# A helical minibinder against a Streptomyces polyketide cyclase

The starting design was an 84-residue minibinder that laid two helices against a polyketide cyclase from Streptomyces.

Target sequence: MLAGYTGWTNTHPVRLEASIEIEASPDEVWQVLTDLPAYPRWNPFITSTKVTSDGGRLEVGATLRNVMHDRTGDTVFEPELLTVEPGRELRWIGKMGPGWIADGEHRFVIEETGDHRVRLTQSESFTGVAVPFFASQLRSGTLPQFRAMNEALARRVAQTRSG

Starting design: MKTEEEREEIREEAEEALAVGFFILRVMIPEHKRLAKKAKRLLEKYGPYNKEYQKYSRKADTAASQIRKFSQVFVDHIEEILSR

On binder helix 1, Glu16, Ala19, Val20 and Phe23 gathered around target Phe133, while binder Val27 met the target loop carrying Trp100. Helix 2 ran along a target strand, with binder Ser65 and Gln66 hydrogen-bonded to the backbone of target Val76. Farther along, binder Lys69 paired with target Asp70, and binder Phe70 and Val73 rested on target Phe134.

All structures and shifts in binding described here were computed, and none was checked by experiment. Each trial was compared with its parent, the best design up to that point.

## The phenylalanine patch and the Arg71 loop

Trial 1 made Phe23Trp + Arg58Gln + Val73His. Binder Phe23 had touched target Ile101, Val129, Ala130 and Phe133, binder Arg58 had paired with target Glu78, and binder Val73 had lain against target Phe134. The calculation disfavored the set. The tryptophan traded target Ile101 for Leu2, the glutamine lost the salt bridge, and the new histidine took over the bond from binder His77 to the target Phe133 backbone. Any of these could have carried the cost.

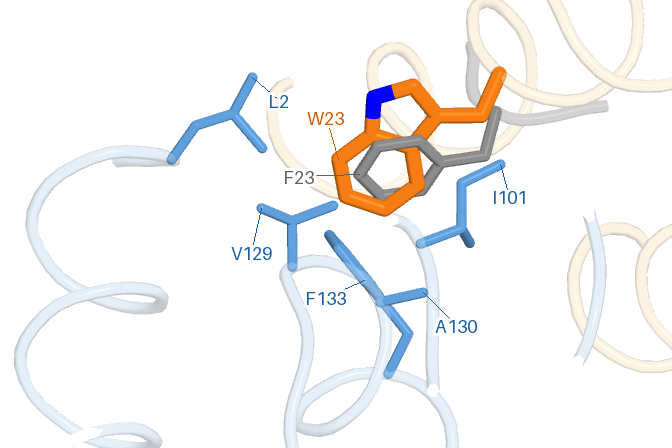
Phe23Trp near target Leu2, Ile101 and Phe133, with the old side chain gray, the new one orange and target residues blue. Each close-up shows one of several predicted models, with close polar atoms joined by dashes; the discussion ignores those that don't recur across predictions.

In trial 2, Gln72Ile + Asp76Glu replaced a glutamine resting on target Thr72 and an aspartate hydrogen-bonded to target Gln137. The pair was predicted to be beneficial and became the parent. The isoleucine stayed on target Thr72, the glutamate formed a salt bridge with target Arg71, and binder Arg68 gained a bond to the target Thr72 backbone. Glutamate's longer reach may have helped, although neither change was tested alone.

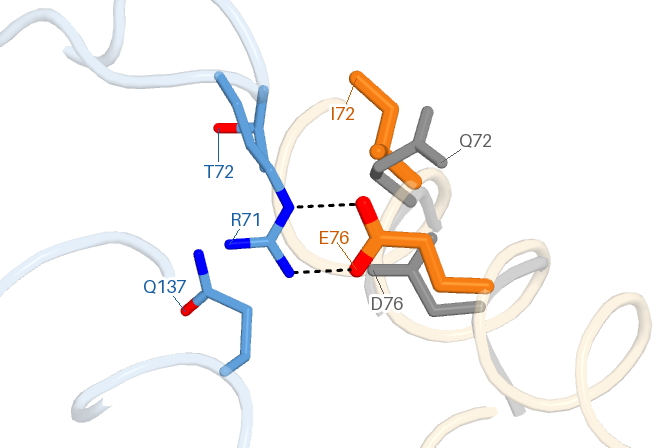
Gln72Ile + Asp76Glu with target Arg71, Thr72 and Gln137.

Trial 3 tested Ala19Trp + Arg68Tyr. The alanine had touched target Phe133, and the arginine had bonded to the backbone of target Thr72 and Asp74. The prediction was neutral, so the parent stayed. Tryptophan kept the contact with target Phe133, tyrosine only grazed target Thr72, and binder Met28 reached target Gly97. Added packing may have offset the lost hydrogen bonds.

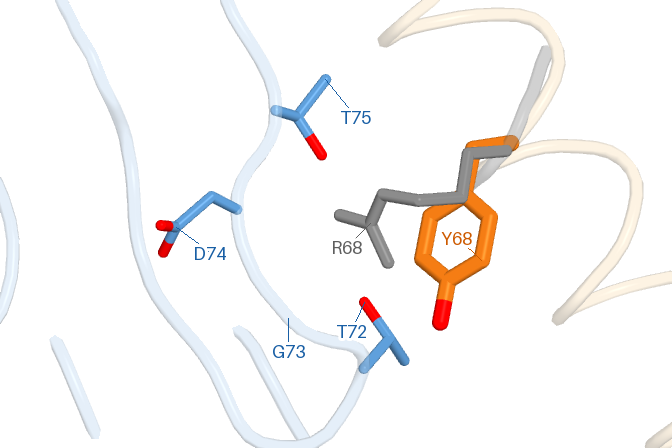
Arg68Tyr beside target Thr72, Gly73, Asp74 and Thr75.

Trial 4, Tyr49Asn + Val73Asn, altered a binder loop residue with no lasting target contact and the valine on target Phe134. It was strongly disfavored. Binder Asn73 left the ring to hydrogen-bond with target Gln137, and binder His77 lost its backbone bond to target Phe133. A polar amide was probably a poor cover for an aromatic surface.

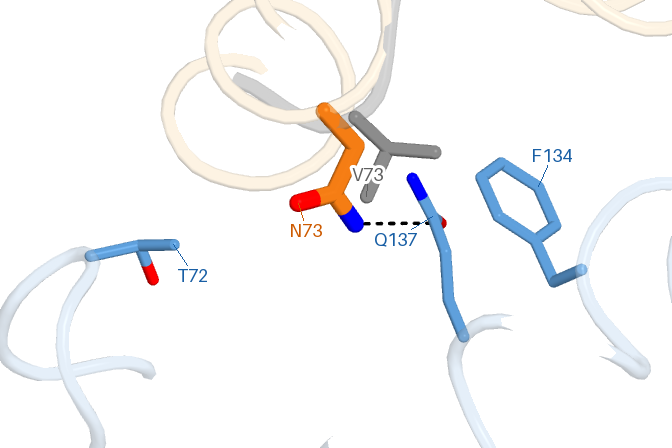
Val73Asn with target Thr72, Phe134 and Gln137.

Trial 5 combined Glu12Arg + Val73Asn, changing the same valine and a glutamate outside the interface. The calculation found this strongly deleterious. The asparagine again moved to target Gln137, and binder Gln66, Lys69 and His77 all lost hydrogen bonding. As the change shared with trial 4, Val73Asn was the likely cause, though it was never isolated.

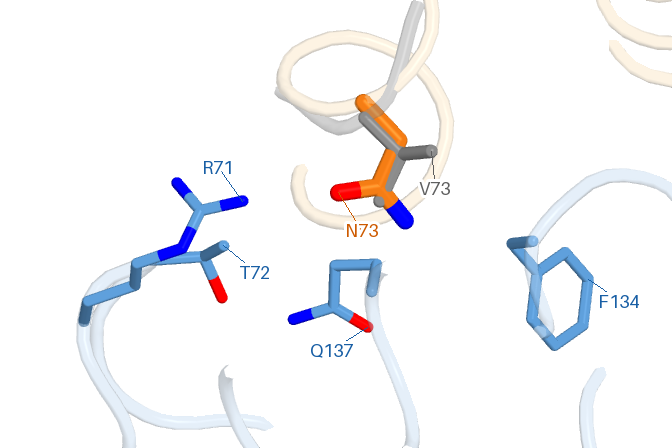
Val73Asn with target Arg71, Thr72, Phe134 and Gln137.

## The Val76 strand and its surroundings

Trial 6 introduced Val20Tyr + Thr62Phe. In the parent, the valine touched target Phe134 and the threonine sat on target Val76 and Glu78. The variant was heavily disfavored. The binder shifted, setting its new phenylalanine against target Thr75, Phe77 and Met96, while binder Glu16 and Ala19 left target Phe133 and the tyrosine made little contact. The original pose may have lacked room for one or both rings.

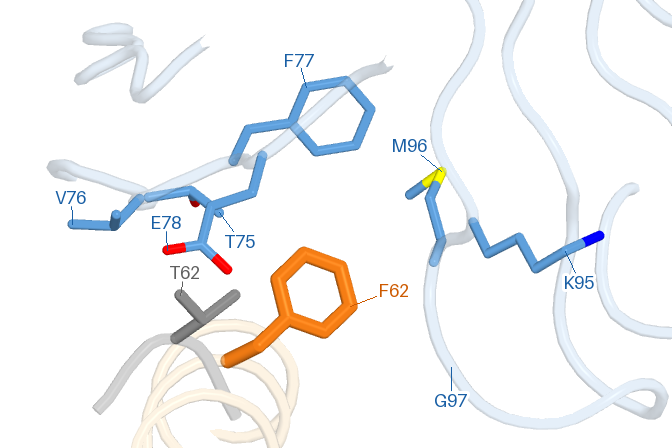
Thr62Phe among target Thr75, Val76, Phe77, Glu78 and Met96.

Trial 7 made Gln66Asn + Val73Thr. The glutamine had bonded to the backbone of target Val76, Lys95 and Gly97, and the valine had covered target Phe134. These changes were predicted to be strongly deleterious, and the binder could not be placed reliably. Asparagine may have been too short to span those backbone groups, and threonine too polar for the ring.

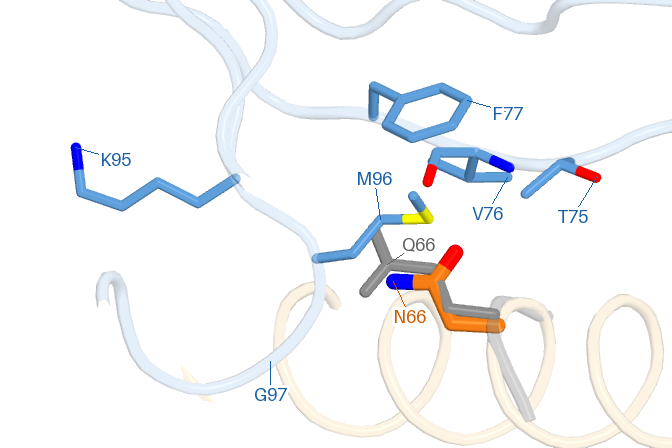
Gln66Asn laid onto the earlier design's pose, near target Val76, Lys95, Met96 and Gly97.

In trial 8, Phe70Trp + His77Val replaced a ring lying on target Met96, Ile101 and Phe134 and the histidine bonded to the target Phe133 backbone. The calculation was indifferent, and the parent was retained. Tryptophan met target Phe134, Gln137 and Leu138, and valine touched target Gln137. The new packing seemed to balance what was given up.

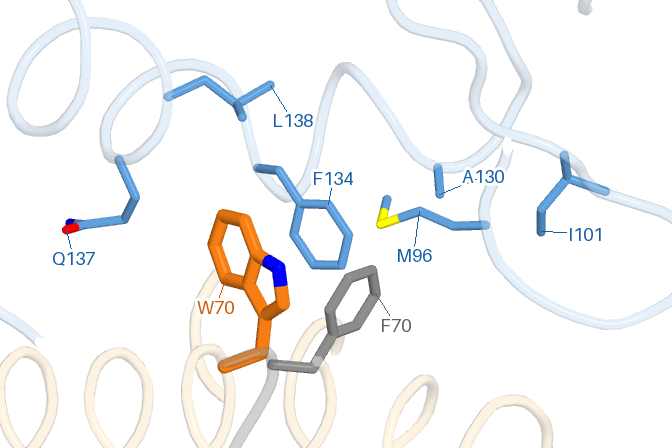
Phe70Trp among target Met96, Ile101, Phe134, Gln137 and Leu138.

Trial 9, Thr62Met + Glu76Gln, changed the threonine on target Val76 and Glu78 and the glutamate paired with target Arg71. It was strongly disfavored, leaving no dependable pose to inspect. Crowding at binder position 62 would fit trial 6, but removing the negative charge was also a plausible cause.

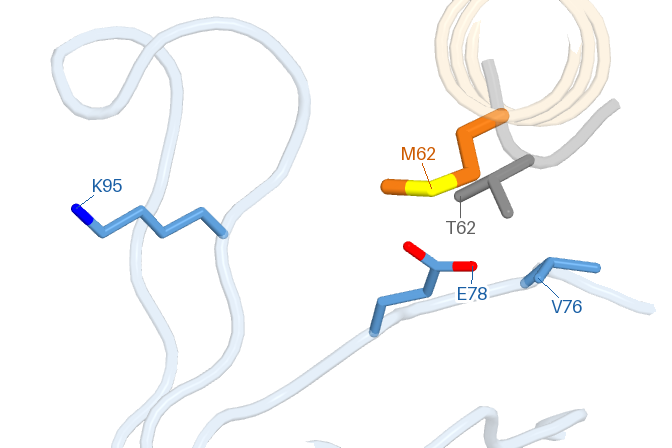
Thr62Met with target Val76, Glu78 and Lys95.

Trial 10 tested Arg58Tyr + Arg68Lys. Binder Arg58 by now only brushed target Arg65 and Glu78, whereas binder Arg68 bonded to the backbone of target Thr72 and Asp74. A large deleterious effect was predicted, with the binder's position uncertain. Lysine lacks arginine's broad array of hydrogen-bond donors, yet trial 3 had tolerated tyrosine there alongside another change, so those contacts alone did not explain the result.

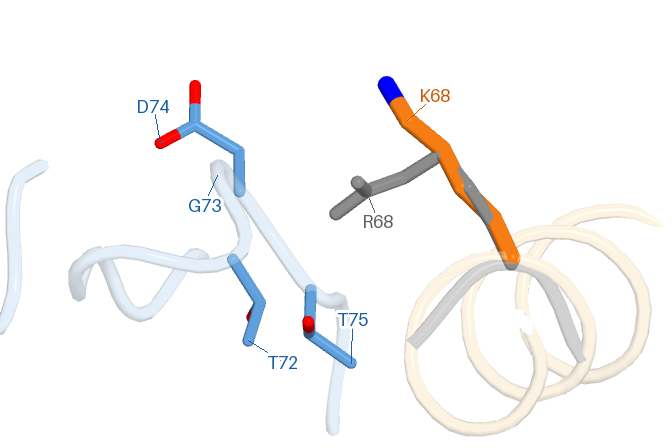
Arg68Lys laid onto the earlier design's pose, beside target Thr72, Gly73, Asp74 and Thr75.

Trial 11 combined Gln66Gly + Lys69Tyr + Val73Lys. The glutamine had bridged target backbone groups, the lysine had bonded to target Asp70 and Thr72, and the valine had touched target Phe134. The calculation strongly disfavored the set and gave no trustworthy complex. Lost polar bonds, a helix-loosening glycine and a charge beside an aromatic patch could each have contributed.

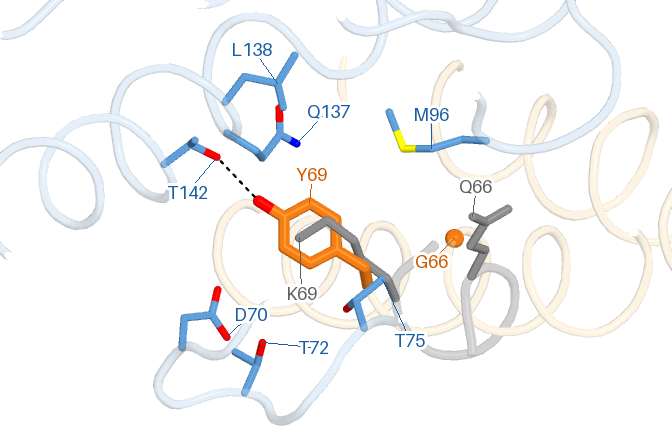
Gln66Gly + Lys69Tyr near target Asp70, Thr72, Thr75 and Met96.

In trial 12, Ser65Met + Gln66Leu replaced the side chains hydrogen-bonded to the target Val76 backbone. The pair was predicted to be highly deleterious, and no clear placement emerged. Neither new side chain can donate a hydrogen bond, which probably left the strand's polar groups without partners.

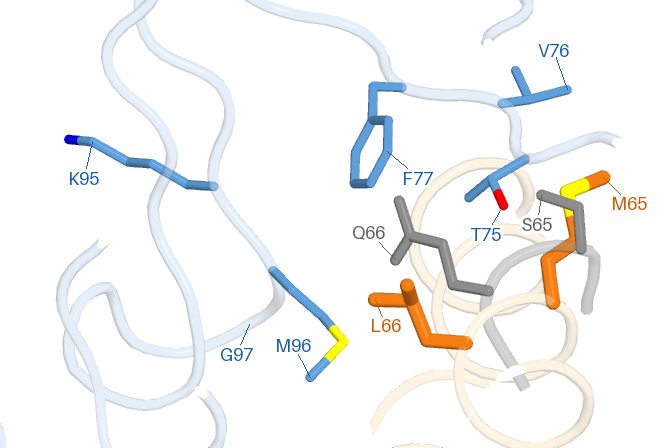
Ser65Met + Gln66Leu with target Thr75, Val76, Lys95 and Met96.

Trial 13 made Gln66Asn + Arg68Gln, where the old residues had bonded to the target backbone around Val76 and Thr72, respectively. It was strongly disfavored, and the pose was unresolved. Both replacements were polar but shorter, suggesting, as in trial 7, that reach mattered as well as polarity.

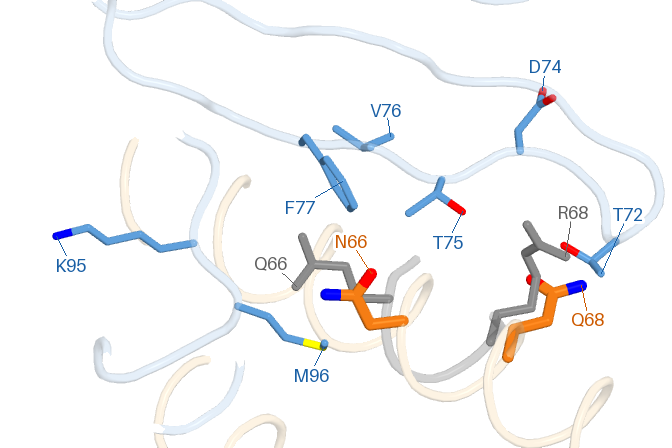
Gln66Asn + Arg68Gln with target Thr72, Asp74, Val76 and Lys95.

## Helix 1 and the target's N-terminus

Trial 14, Ala17Leu + Val75Pro, altered two binder residues that had no persistent target contact. The calculation favored it, and it became the parent. The leucine and binder Val20 settled against target Tyr5 and Phe133, while binder Phe23 exchanged target Ile101 for Trp100. The proline stayed off the target. Since proline tends to bend helices, it may have reseated the binder, but its effect could not be separated from the leucine's.

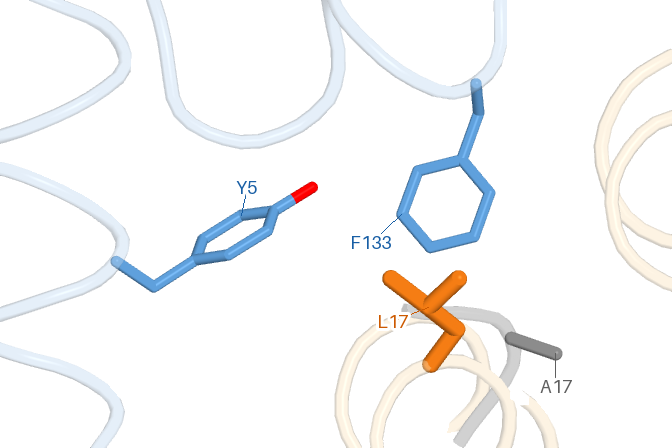
Ala17Leu near target Tyr5 and Phe133, with the old binder laid onto the new pose.

Trial 15 made Leu17Ala + Ala19Arg + Glu52Ala. The leucine had touched target Tyr5 and Phe133, and the other two had no regular partner in the parent. The set was predicted to be beneficial and was kept. Binder Ala17 only skimmed those rings, the arginine grazed target Met1, and binder Ala52 remained uninvolved, which did little to explain the gain. The effect may have been indirect: binder Glu16 reached target Tyr5, and binder His77 bonded to target Tyr5 and the Pro132 backbone.

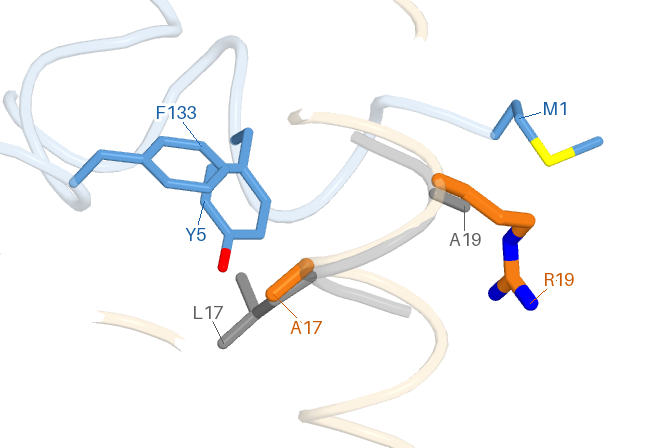
Leu17Ala + Ala19Arg with target Met1, Tyr5 and Phe133.

## The whole interface

The best design came from trial 15 and differed from the start by Ala19Arg + Glu52Ala + Gln72Ile + Val75Pro + Asp76Glu. The calculation strongly favored it over the start and modelled its interface with confidence.

Final design: MKTEEEREEIREEAEEALRVGFFILRVMIPEHKRLAKKAKRLLEKYGPYNKAYQKYSRKADTAASQIRKFSIVFPEHIEEILSR

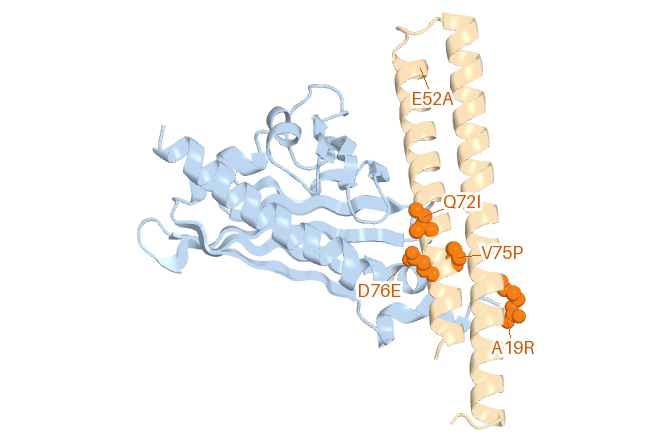
The final complex, with the target pale blue, the binder pale orange and side chains that differ from the start as orange spheres.

Although changes were always tested in groups, the predictions favored a binder with polar side chains along the target strand and nonpolar ones over target Phe133 and Phe134. On the binder, that meant Ser65 and Gln66 for backbone hydrogen bonds, a compact Thr62, and hydrophobic Val20, Ile24, Phe70 and Val73. Binder Lys69 and Glu76 supplied opposite charges for target Asp70 and Arg71, and binder Glu16 and His77 extended the interface to target Tyr5. The predictions disfavored variants that shortened or removed the amide side chain at binder position 66, enlarged position 62, or made position 73 polar or charged.